# Editing a nanobody against a BON domain-containing protein

Our target is a BON domain-containing protein from Hyphomicrobiales.

Target sequence: MAWWIPGSRDVINGIAVTPPEQDAPILVEEAVRLALEKDPLVDAAQVRVGVRRRVVRLTGWTKTEAIRAAAEADAWFVFSVDDVINEIEVGS

Starting nanobody, numbered sequentially along the chain: QVQLQESGGGLVQAGGSLRLSCAASGNITSSDPMGWYRQAPGKEREFVAGITEDYKRYADSVKGRFTISRDNAKNTVYLQMNSLKPEDTAVYYCAAVDGEDRRRYWGQGTQVTVSS

Here is the predicted structure of the unmutated complex.
């Protein structure tokens, strides 16, 4: 992930490298993290994102069920996500 | 078992407006996320706007110009597109997530072409 970001532009000497299938989850994870960071309802620091094969697992904590549902929707809105397993706990 | 039907695409000059509609059938409820995506030739499909029961989300490139809304009685979502630019040219796809079977469903797409 740092490979494509400022400071990592030398990643493959300009040779395009198609990520292996196991690297695809890293790209999905970054997209989901960005979606969560852009959502003003969600404190992204309280939510953890795991990805395997285009399945997103969300863990951590949110204050309300509405925020938990918002985090799940943010993950679903990422095009390359096929399923979301929402294991976020809700505080009360 | 969820079917989505888009309409409202077409050709418009830059600066113009279009309104897309997406009617959902099947077991989609007001709590199920729905949204719009687009795909320009040679590019990956990208998120444009999404709506849940209480909240709307937009891609940065369309924020302030596009508005998503939902009519729960008709199970229909709309995308009002204002101040259109040539770079908005794409096939626009409606999508909905059915919470019961945890699957995203896609419409067939509607072409939007913005000429300069």

Every structure and binding outcome here comes from computation, with nothing measured by experiment.

## Tyr55Lys

Predicted affinity following Tyr55Lys turns out much lower. The binder's Tyr55, in CDR2, only grazes the target's Leu41, and with lysine we get no reliable bound structure. So light a contact doesn't explain the loss. We keep tyrosine.

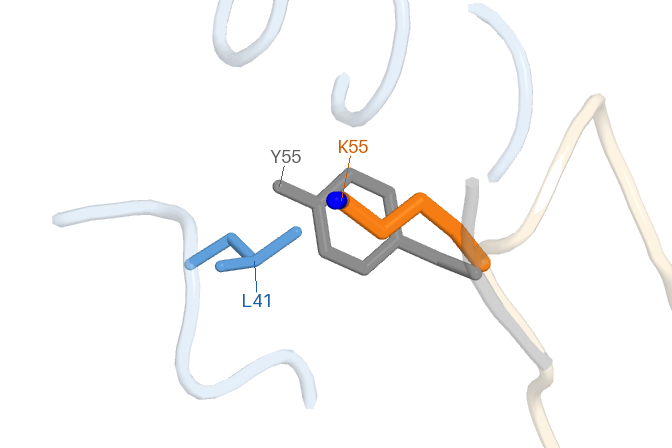
Tyr55Lys overlaid on the earlier pose near Leu41, with the old side chain gray, the new one orange and target residues blue. Each close-up shows one of several predicted models, with close polar atoms joined by dashes; the text follows the consensus of the predictions, so the two can differ.

## Val97Tyr

Introduce Val97Tyr and what you get is a predicted decline in binding. Val97, in CDR3, rests against the target's Trp76. The mutant cannot be placed with confidence, perhaps because tyrosine is too bulky here, and valine stays.

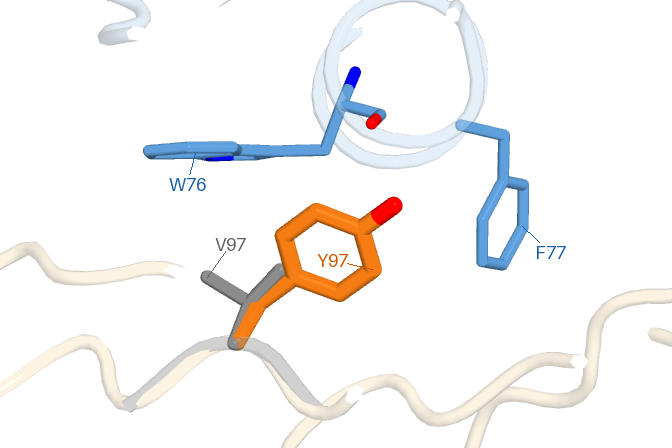
Val97Tyr overlaid on the earlier pose, beside target Trp76 and Phe77.

## Ile51Met

We set Ile51Met against the best design so far, and its computed binding is about the same. Either side chain at this CDR2 position just brushes the target's Phe77. Elsewhere, the binder's Arg102 gains contact with target Asp83, while its Thr52 loses Phe77. We keep isoleucine.

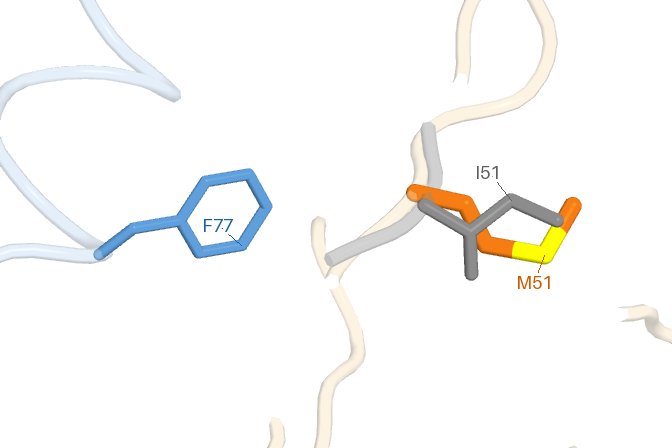
Ile51Met beside target Phe77.

## Arg102Met

Arg102Met leaves the nanobody a much weaker binder in the prediction. Arg102, in CDR3, forms a salt bridge with the target's Asp83 and a hydrogen bond to the backbone of Val84. Methionine is long but uncharged, so it cannot replace those bonds, and no dependable pose emerges. Arginine stays.

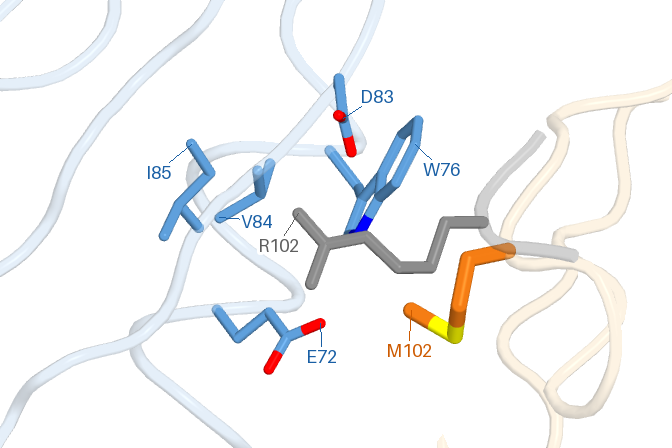
Arg102Met overlaid on the earlier pose, with target Trp76, Asp83 and Val84.

## Tyr55Gln

The Tyr55Gln mutant is one to drop, as it is predicted to bind worse. Where tyrosine only skims the target's Leu41, glutamine leans on it and hydrogen-bonds to Asp39. Notice that gaining contacts doesn't guarantee a better design; these leave the decline unexplained.

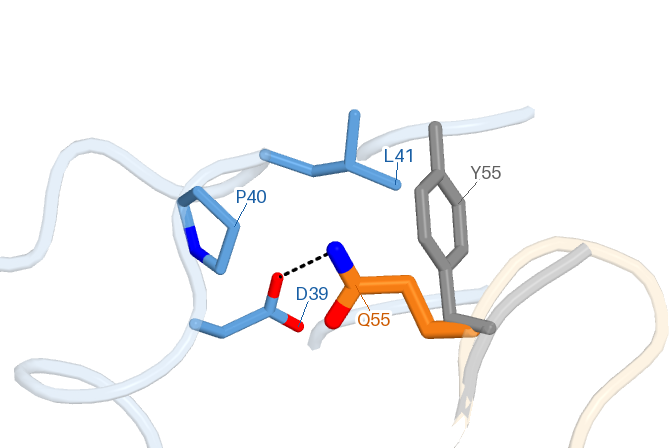
Tyr55Gln near target Asp39 and Leu41, with the old binder overlaid on the new pose.

## Gly99Leu

Relative to the best design so far, Gly99Leu is expected to bind far better. Glycine at this CDR3 position has no lasting contact, whereas leucine lies against the target's Trp76, plausibly covering more of its large hydrophobic ring. The effect also reaches CDR2, where the binder's Tyr55 now touches target Ala70 and hydrogen-bonds to its backbone and to Asp74. We carry Leu99 forward.

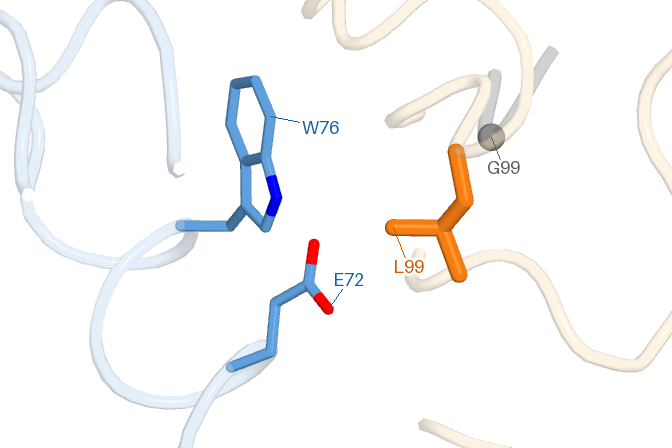
Gly99Leu beside target Glu72 and Trp76.

## Arg102Val

Computed affinity following Arg102Val falls sharply. In the Leu99 design, Arg102 lies along the target's Trp76 and Asp83 and pairs with the latter's charge. Valine offers neither the reach nor the charge, and the complex becomes uncertain. We retain arginine.

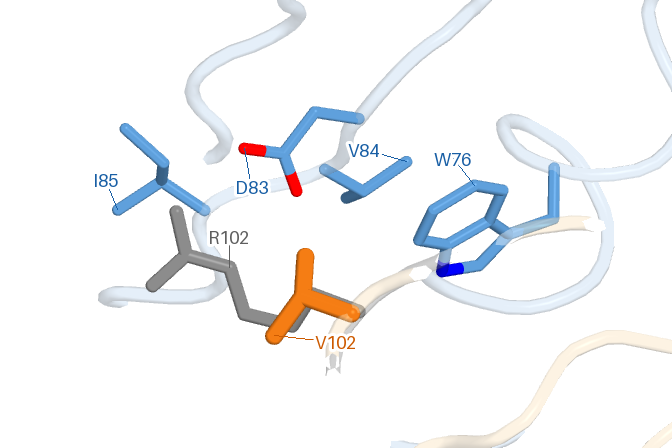
Arg102Val overlaid on the earlier pose, with target Trp76 and Asp83.

## Asp54Gly

Introduce Asp54Gly and you get no real shift in predicted binding. Asp54, in CDR2, hardly reaches the target's Ala66, and glycine makes no consistent contact. The binder's Tyr55 trades target Ala70 for Asp39, and its Leu99 picks up Glu72. The aspartate seems to contribute little, but with no gain we leave it in place.

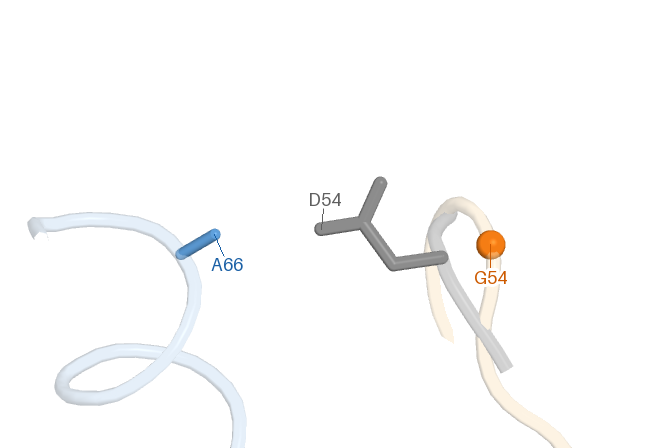
Asp54Gly near target Ala66.

## Tyr55His

When we compare Tyr55His with the best design so far, its modelled binding is far superior. Tyrosine here touches the target's Leu41 and Ala70, with hydrogen bonds to Asp74 and the Ala70 backbone. Histidine gives up those bonds but still touches Leu41 and Ala70, and it now sits against Asp39 and hydrogen-bonds to it.

Other binder residues gain too: Thr52 meets target Ala73, Arg57 bonds to the Lys38 backbone, and Leu99 reaches Glu72. A compact, polar ring may suit this partly acidic, partly hydrophobic patch. We carry His55 forward with Leu99.

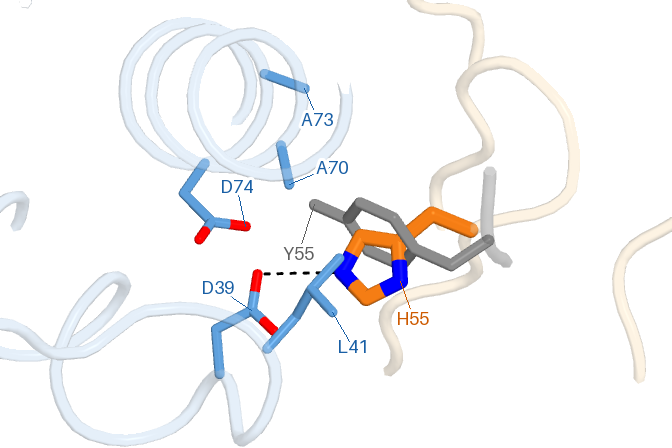
Tyr55His among target Asp39, Leu41, Ala70 and Asp74.

## Arg104Trp

Arg104Trp makes for a far weaker predicted binder. Arg104, in CDR3, rests on the target's Trp76 and hydrogen-bonds to the backbone of Trp76, Val78, Phe79 and Val81, where a helix gives way to a loop. Tryptophan probably cannot reproduce that spread of bonds, and we get no trustworthy pose. Arginine stays.

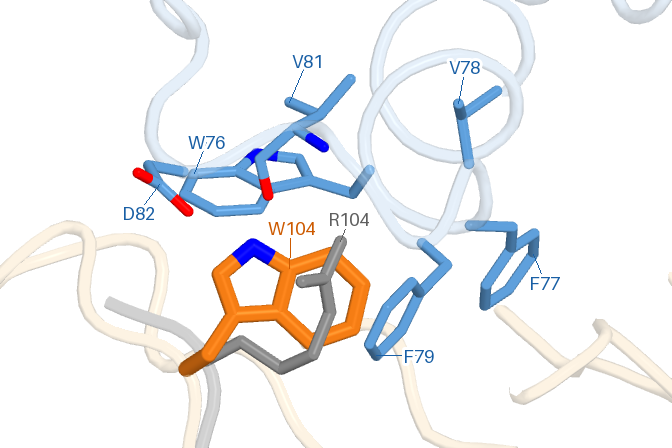
Arg104Trp overlaid on the earlier pose, beside target Trp76 through Asp82.

## Arg102Ser

We drop the Arg102Ser mutant, which is computed to bind much worse. Serine hydrogen-bonds to the target's Asp83, but arginine's salt bridge and Trp76 contact are gone. The binder's Thr52 and Leu99 also lose target Ala73 and Glu72, respectively. Taken with methionine and valine, this suggests the position needs length and positive charge together.

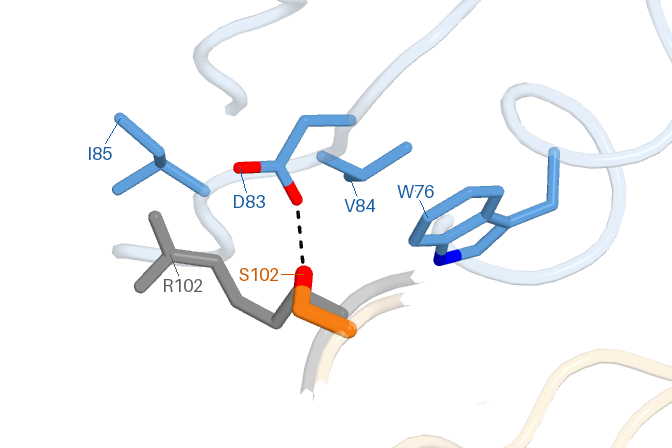
Arg102Ser with target Trp76 and Asp83.

## Arg57Tyr

Against the best design so far, Arg57Tyr is expected to bind much worse. Arg57, in CDR2, forms salt bridges with the target's Asp39 and Asp74, bonds to the Lys38 backbone and touches Phe77. Tyrosine keeps only Phe77, likely leaving the aspartates without a charged partner. The binder's His55 also loses its bond to Asp39, and Pro33 and Thr52 leave target Ala73, though Thr52 gains Phe77. We keep arginine.

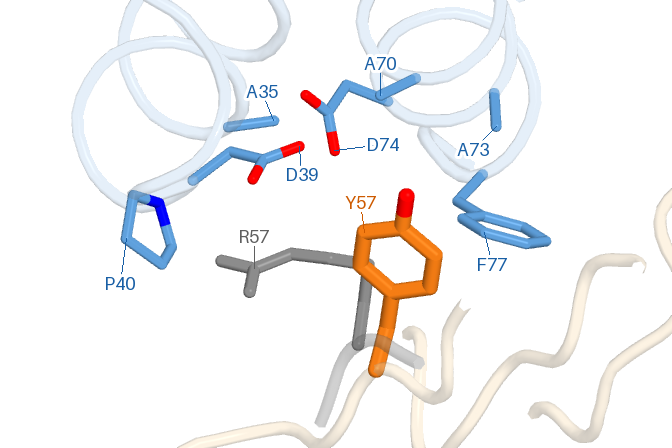
Arg57Tyr among target Asp39, Asp74 and Phe77.

## Ile51Val

Predicted affinity following Ile51Val turns out essentially unchanged. Valine, like isoleucine, only skims the target's Phe77. Together with methionine, it suggests that this peripheral position tolerates hydrophobic side chains of different sizes. Isoleucine remains.

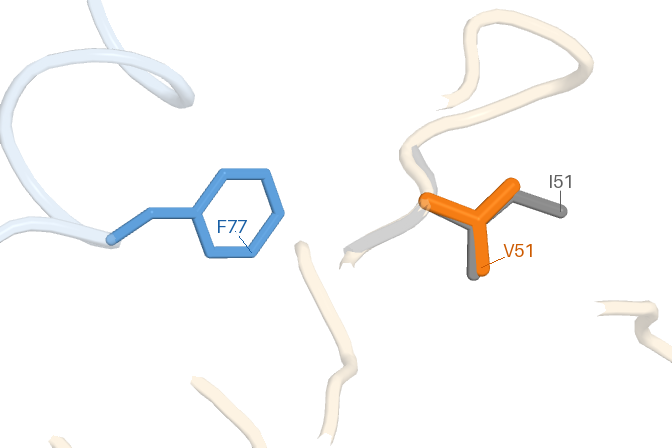
Ile51Val beside target Phe77.

## Arg57Phe

Introduce Arg57Phe and you get a steep decline in modelled binding. Phenylalanine fits against the target's Ala73, Asp74 and Phe77, but forms none of arginine's salt bridges or hydrogen bonds. The binder's Thr52, His55 and Leu99 lose target Ala73, Ala70 and Trp76, respectively. Again, an aromatic ring seems a poor substitute for charge, so Arg57 stays.

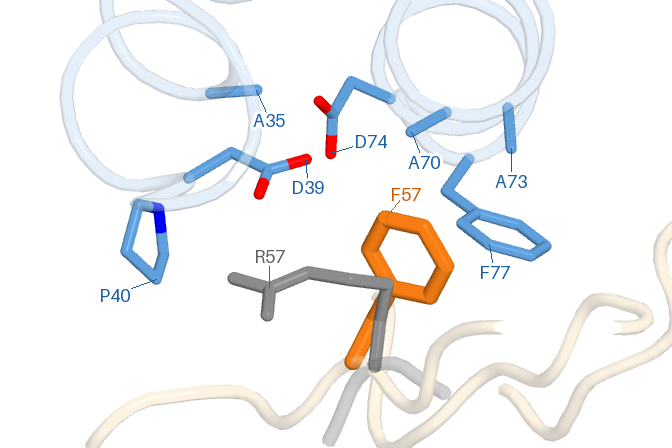
Arg57Phe among target Asp39, Ala73, Asp74 and Phe77.

## His55Met

We set His55Met against the best design so far and find its predicted binding inferior. Methionine touches the target's Phe77 in place of Asp39, Leu41 and Ala70, and the hydrogen bond goes. The binder's Thr52 shifts from target Ala73 to Phe77, and Arg57 loses the Lys38 backbone. A flexible, nonpolar chain may hold CDR2 less well, and we keep histidine.

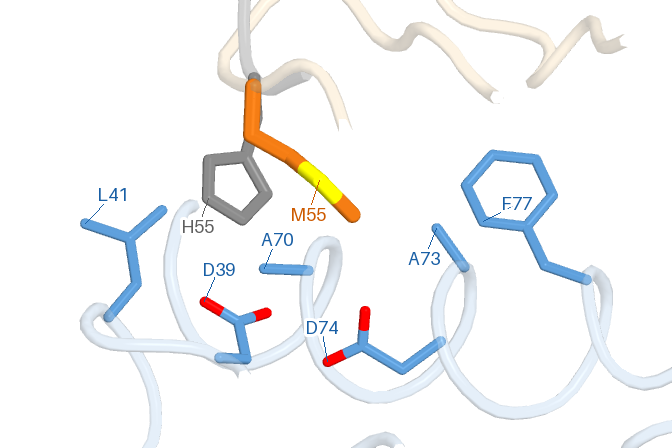
His55Met with target Asp39, Leu41, Ala70 and Phe77.

## His55Ile

His55Ile leaves the nanobody, by prediction, a much weaker binder. Of histidine's partners on the target, isoleucine retains only Leu41, and the binder's Arg57 again loses the Lys38 backbone. Hydrophobic contact alone appears insufficient, yet glutamine, tried before Leu99, suggests that bonding to Asp39 is not enough either. Histidine, which offers both and also reaches Ala70, stays.

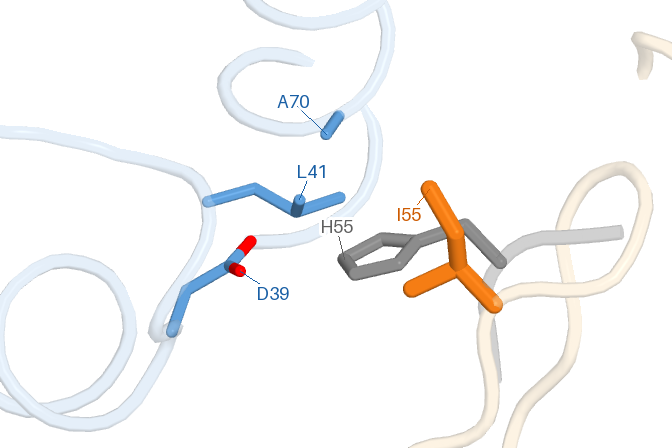
His55Ile with target Asp39, Leu41 and Ala70.

## Pro33Ala

The Pro33Ala mutant is expected to bind worse, and we drop it. Pro33, in CDR1, sits against the target's Ala73 and Phe77, while the smaller alanine reaches only Phe77. The binder's Thr52 loses Ala73, His55 loses target Ala70, and Arg57 swaps its backbone bond from Lys38 to Ala70. Proline's rigid ring may help seat the neighboring CDR2.

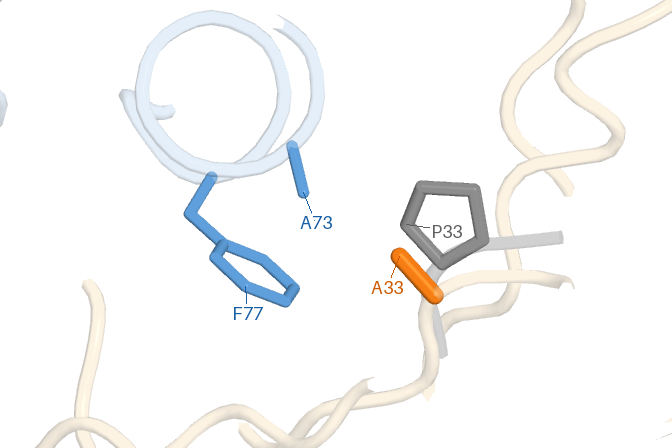
Pro33Ala beside target Ala73 and Phe77.

## What this target wants from a binder

The best design overall is Gly99Leu+Tyr55His, with a confidently modelled interface and far better predicted binding than the start.

Final sequence: QVQLQESGGGLVQAGGSLRLSCAASGNITSSDPMGWYRQAPGKEREFVAGITEDHKRYADSVKGRFTISRDNAKNTVYLQMNSLKPEDTAVYYCAAVDLEDRRRYWGQGTQVTVSS

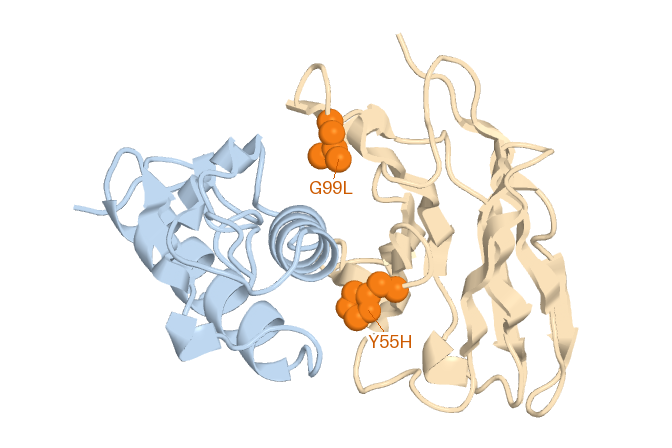
The whole final complex, with the target pale blue, the binder pale orange and the changed side chains as orange spheres.

The predictions favor hydrophobic cover for the target's aromatic residues. The binder's Val97 and Leu99 meet Trp76, and its Pro33 meets Phe77. In the framework, Tyr37, Arg45, Phe47 and Trp106 cover target Phe77 and Phe79, while Asp60 pairs with target Lys38, although no mutant tests these positions.

Around that core, they favor arginine on the binder: at 57 for the target's Asp39 and Asp74, at 102 for Asp83, and at 104 for the backbone just beyond Trp76. At binder position 55, the preference is for histidine's small polar ring, spanning target Asp39, Leu41 and Ala70.

Binder positions 51 and 54 tolerate the edits tried. What the predictions tell us to avoid is replacing those arginines with uncharged residues, putting tyrosine's bulk at 97, trimming Pro33 to alanine, or giving position 55 an open-chain side chain, whether polar or hydrophobic.